# Binding a helix and an exposed strand on a Vibrionaceae phage protein

A binder at this site has to solve two chemical problems at once. The target, a phage protein from Vibrionaceae or possibly one domain of it, presents a largely nonpolar helix face that needs covering and a strand whose backbone needs hydrogen-bond partners. Charged side chains border both. All structures and binding outcomes here are computational predictions, and none has been measured experimentally.

Target sequence: MAIQAVEVKRDEMGNFVHPDYPWALESGDYADVAMWFVDHGLFYQVDLFDRSASEELKREFYQSESKNLTIWNPKPPCAGAFLLAIQNYEDEPYAVWAVHAEQIRAV

Starting binder, 94 residues: GVIIVNQLLNEEEKEKVAEAKKMLEELELEKYSLSEEDREELKKKVLERKDEFEEKGIEIKEVEVVRDYLVIAKKLKDEDGKPLTYMPLLVKLQ

Each candidate carries edits to the reference, the best binder up to that point.

## The Y44 strand and the neighbouring helix

The first candidate combines N6Q, L8I and Y86F. Binder N6 and L8 form backbone hydrogen bonds with target Y44, L8 also contacts target F43, Q45 and P77, and binder Y86 rests on target Y30. The variant shows essentially unchanged predicted binding and is not kept. The backbone bonds persist, Q6 reaches target V38 and L42, and F86 moves to target V46, L48 and Y94, suggesting an even exchange of contacts.

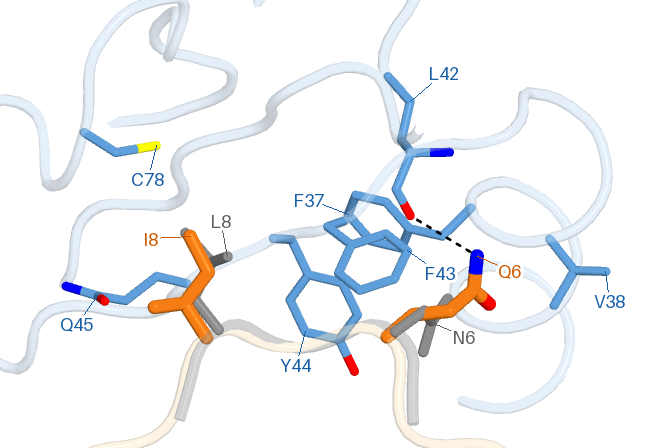
L8I and N6Q near target V38, F43, Y44 and Q45, with old side chains gray, new ones orange and target residues blue. In every panel, a dashed line is a polar contact in that particular model; the text follows the consensus of the predictions, so the two can differ.

E62R, V66W and Y86L alter binder residues that lie, respectively, near the like charge of target D29, on M35 and on Y30. With these edits, the binder is predicted to bind less tightly. No reliable pose emerges, so any benefit of the charge reversal cannot be separated from the changes in bulk.

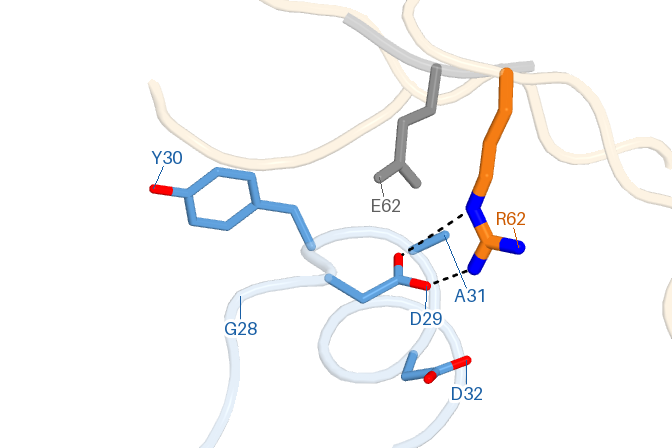
E62R beside target D29, Y30, A31 and D32.

Y86F alone removes the hydroxyl from the ring touching target Y30. Once it is introduced, the binder is expected to bind about as before, and the reference stays. The ring now meets target L25, while binder L90 loses target A34. The hydroxyl appears dispensable.

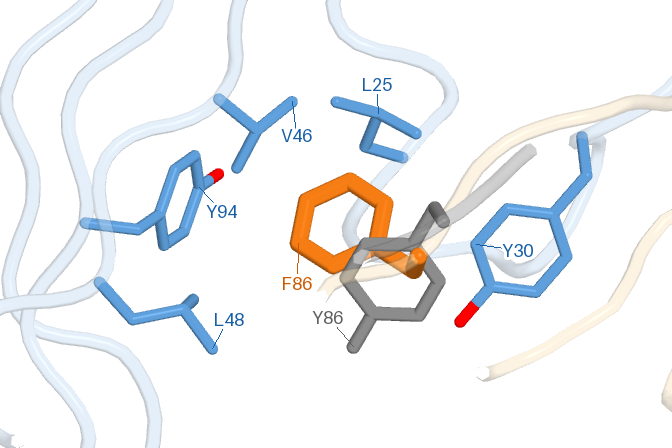
Y86F among target L25, Y30, V46 and L48.

Next, N6Q and Y86F, at the contacts with target Y44 and Y30, are joined by P88M, replacing a proline that touches target A34. This variant shows far better predicted binding and becomes the reference. M88 spreads across target Y30, V33, A34, F37 and Y44, and binder E12 gains a salt bridge to target R51. Methionine also supplies the backbone NH that proline lacks, and its backbone now bonds to target Y44. P88M is the likeliest contributor, since its companions changed little earlier, but it is not tested alone.

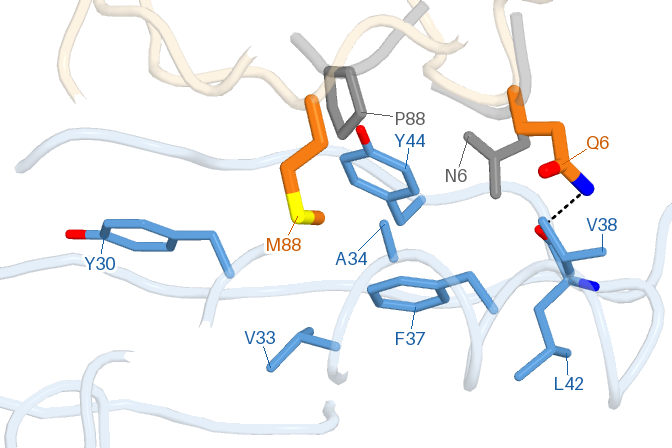
N6Q and P88M against target Y30, A34, F37, V38 and Y44.

## The R51 flank and the helix face

E12D shortens the binder's salt-bridge partner for target R51, while D78L and M87F replace residues that graze target R51 and Y44. With these edits, the binder appears in the model to bind far less tightly. The pose shifts, neither D12 nor L78 holds a contact, and binder M88 loses target F37. Weaker charge pairing with R51 is one plausible cause.

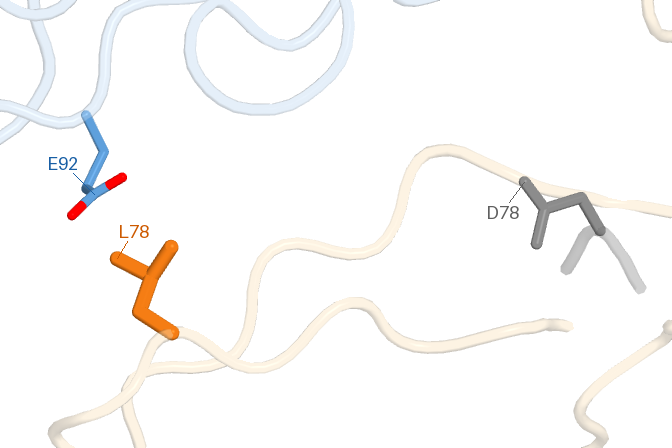
D78L near target E92, with the old binder superposed on the new pose.

Another candidate combines Q7L, E12D and L84K. Binder Q7 hydrogen-bonds to target Y44, while E12 and L84 both engage target R51. Once these edits are made, the binder is predicted to bind far more loosely, and its placement becomes uncertain. Leucine cannot form a side-chain hydrogen bond, and lysine may repel R51, so several explanations are open.

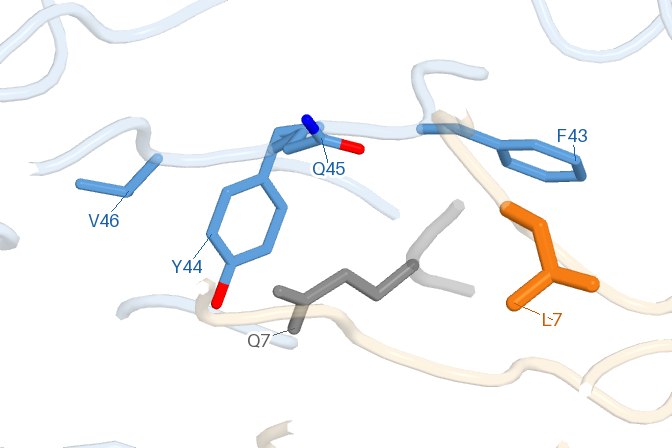
Q7L beside target F43, Y44, Q45 and V46.

M88Y, by itself, replaces the methionine lying between the target helix and Y44. The variant shows far poorer predicted binding. Tyrosine touches the same residues and keeps the backbone bond, so the contacts do not explain the loss. A rigid ring with a polar tip may fit this space less well than a flexible chain.

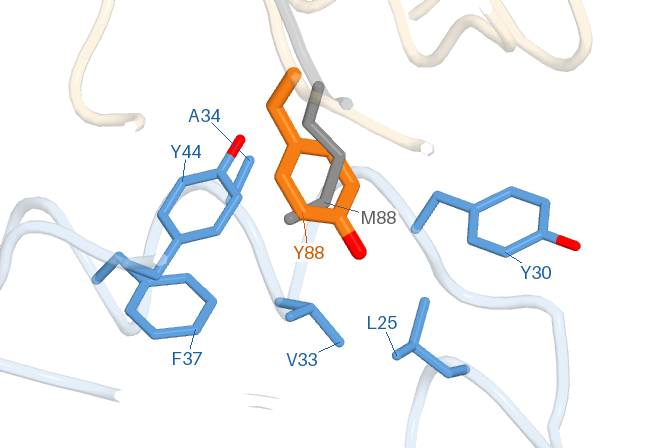
M88Y among target Y30, V33, A34, F37 and Y44.

E62Q neutralizes a binder carboxylate near target D29 and Y30. It comes with P83H and M87A, at residues that brush target L48 and R51, and Y44, respectively. With these edits, the binder is expected to bind more tightly, and all three are carried forward. Q62 hydrogen-bonds to the backbone of target Y30 and A31, while H83 lies against target L48 and bonds to E92. Both the relief of repulsion and the new polar contacts could contribute.

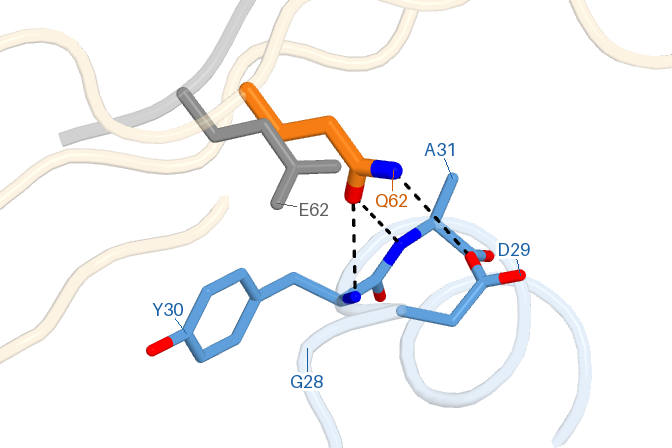
E62Q beside target G28, D29, Y30 and A31.

## The first loop and the rim of the site

L8I returns, now with K14A and K31N. Binder L8 contacts target F43 and pairs with the Y44 backbone, whereas neither lysine has a lasting target contact. Once these edits are made, the binder is predicted to bind more loosely, and the reference stands. I8 keeps the backbone pairing but trades target F43 for Y44 and Q45. This small change does not clearly account for the result.

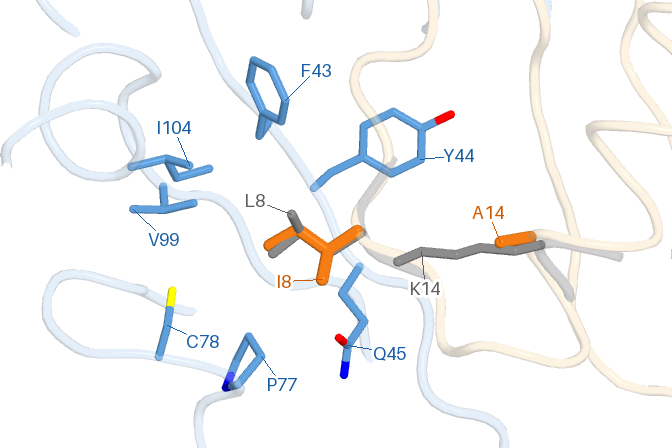
L8I and K14A, shown with target F43, Y44, Q45 and P77.

L8M, V71I and L90I alter the binder's contact with target F43, its contact with A31, and a slight touch on A34, M35 and V38. The variant shows far poorer predicted binding. M8 extends to target P77, V99 and I104, and I71 reaches further along the helix, but binder H83 no longer rests against target E92. Touching more residues need not mean fitting better.

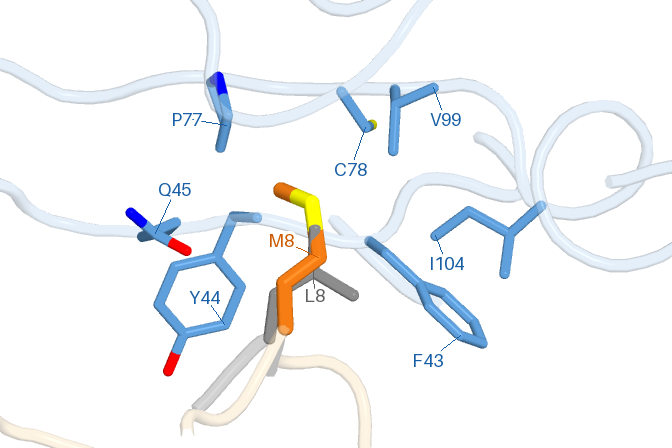
L8M among target Y44, Q45, P77, V99 and I104.

K82Y, H83D and M88W replace a binder lysine grazing target R51, the histidine bonded to target E92, and the methionine on the target helix. With these edits, the binder appears less tightly bound in the model. Y82 makes no lasting contact, D83 faces the like charge of E92, and W88 loses target Y30 while reaching V33. Repulsion and an ill-fitting ring are both possible causes.

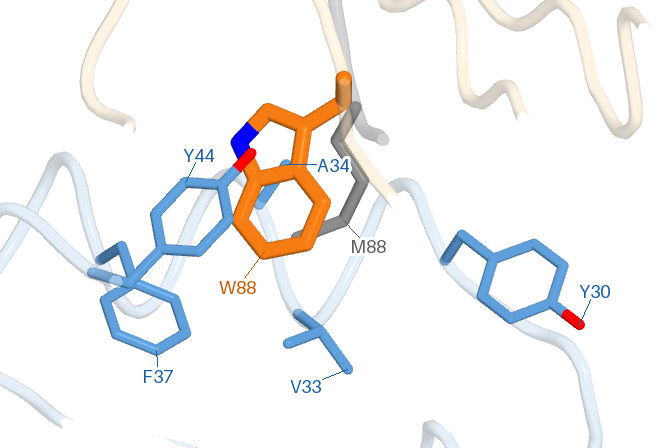
M88W among target Y30, V33, A34, F37 and Y44.

L8H changes the leucine on target F43, alongside K61Y and F86L at light contacts with target Y30 and, for F86, V46. Once they are introduced, the binder is expected to bind far more loosely. The model cannot place it with confidence. A polar ring may suit position 8 poorly, although either companion edit could be responsible.

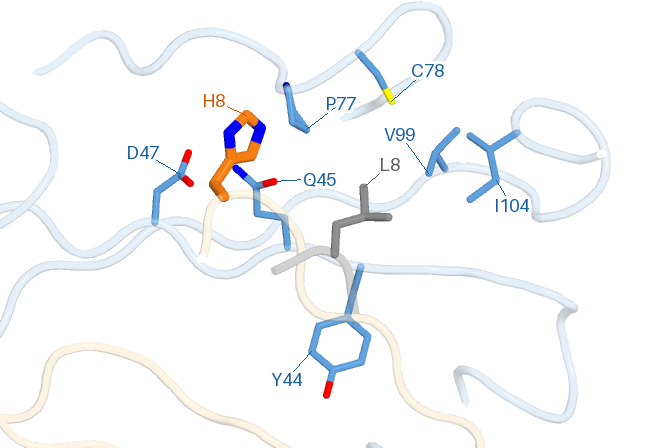
L8H near target Y44, Q45 and P77, with the variant superposed on the earlier design's pose.

L8I, again at the contact with target F43, is now combined with K21E and L42A, in binder helices away from the interface. The variant shows better predicted binding and becomes the reference. I8 meets target Q45 and P77, and binder V5 settles against target A34, F37 and Y44, while binder Q6 gives up target F37, V38 and L42. Since L8I has accompanied neutral, poorer and better outcomes, the remote edits may matter here, perhaps by adjusting the fold.

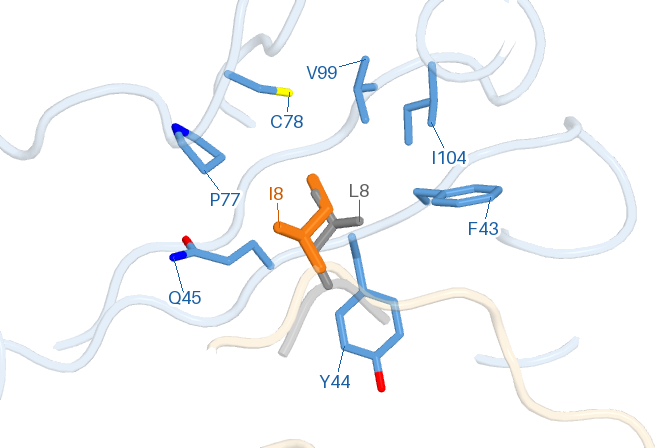
L8I near target F43, Y44, Q45 and P77.

I4P alone replaces a residue in the binder's first strand that has no persistent target contact. With it, the binder is predicted to bind more tightly, and the edit is kept. Proline makes no steady contact either. Its restricted backbone may help position the following residues against the target.

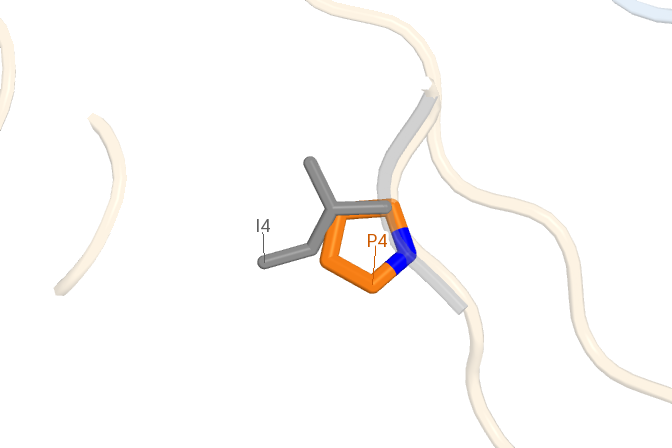
I4P, with no target residue close enough to be drawn.

## Polar contacts and the binder's sheet

Q6I, Q7E and H83S alter binder residues that engage target F43 and the Y44 backbone, hydrogen-bond to Y44, and bond to R51 and E92, respectively. Once these edits are made, the binder is expected to bind far more loosely. No dependable pose is found. An extra negative charge near an acidic target, or serine's short reach, could be unfavorable.

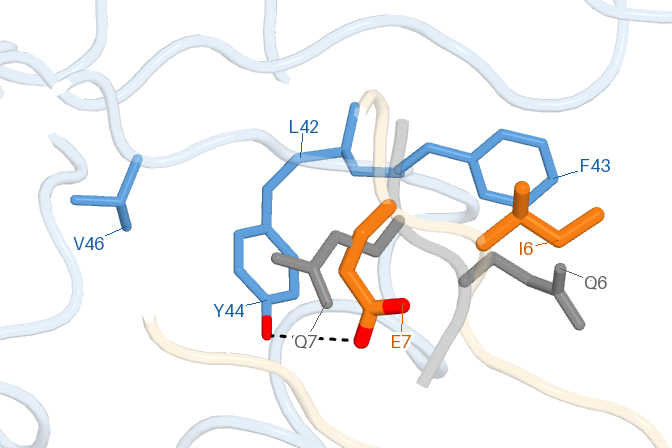
Q6I and Q7E beside target L42, F43, Y44 and V46.

K61S, R67L and Y69R replace the binder's lysine on target Y30, its arginine paired with target D39, and its tyrosine on target M35. The variant shows far poorer predicted binding, with no trustworthy placement. Removing the salt bridge and putting a charge by the nonpolar M35 could each be costly.

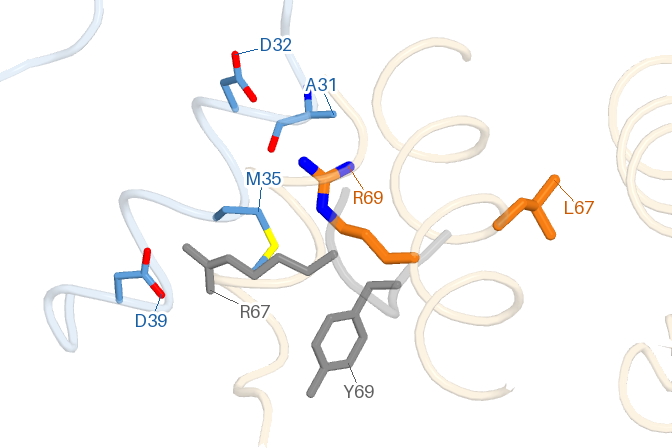
Y69R and R67L near target A31, M35 and D39, with the variant superposed on the earlier design's pose.

K61S is also tried with R67H and A73I. Binder K61 and A73 both touch target Y30, and R67 contacts target M35 and D39. With these edits, the binder is predicted to bind far less tightly, again without a settled pose. Isoleucine may crowd Y30, but the losses of K61 and R67, shared with the previous candidate, are also suspect.

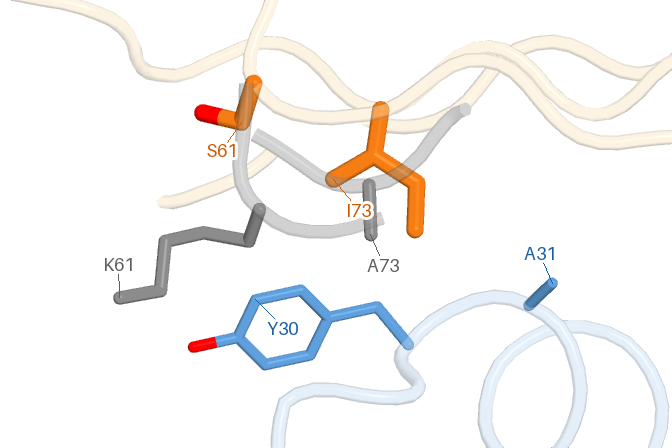
A73I and K61S beside target Y30 and A31.

## The assembled interface

The best design overall is the reference established by I4P. It carries I4P, N6Q, L8I, K21E, L42A, E62Q, P83H, Y86F, M87A and P88M. Its interface is confidently modelled, and its predicted binding is far better than that of the starting design.

Final binder: GVIPVQQILNEEEKEKVAEAEKMLEELELEKYSLSEEDREEAKKKVLERKDEFEEKGIEIKQVEVVRDYLVIAKKLKDEDGKHLTFAMLLVKLQ

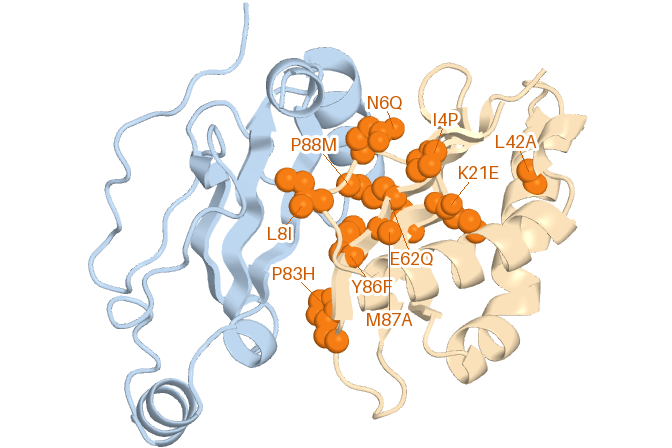
The final complex, with the target pale blue, the binder pale orange and side chains that differ from the start as orange spheres.

The predictions favor a binder that pairs with the backbone of target Y44 through positions 6 and 8, with an aliphatic side chain at 8 and glutamine's hydrogen bond at 7. Methionine at 88 and valine at 5 cover target A34, F37 and Y44, and proline at 4 helps indirectly. Binder K61, A73 and an aromatic ring at 86 meet target Y30, while V66, Y69, V71 and L90 cover target A31 and M35.

At the rim, the favored designs complement the target's charges: binder E12 and D78 face R51, R67 faces D39, H83 and K75 face E92, and neutral Q62 sits by D29. Tyrosine at 88 is the clearest thing to avoid. On the weaker evidence of combined edits, the predictions also discourage tryptophan there, acids beside target D29 or E92, shortening E12, and replacing K61 or R67.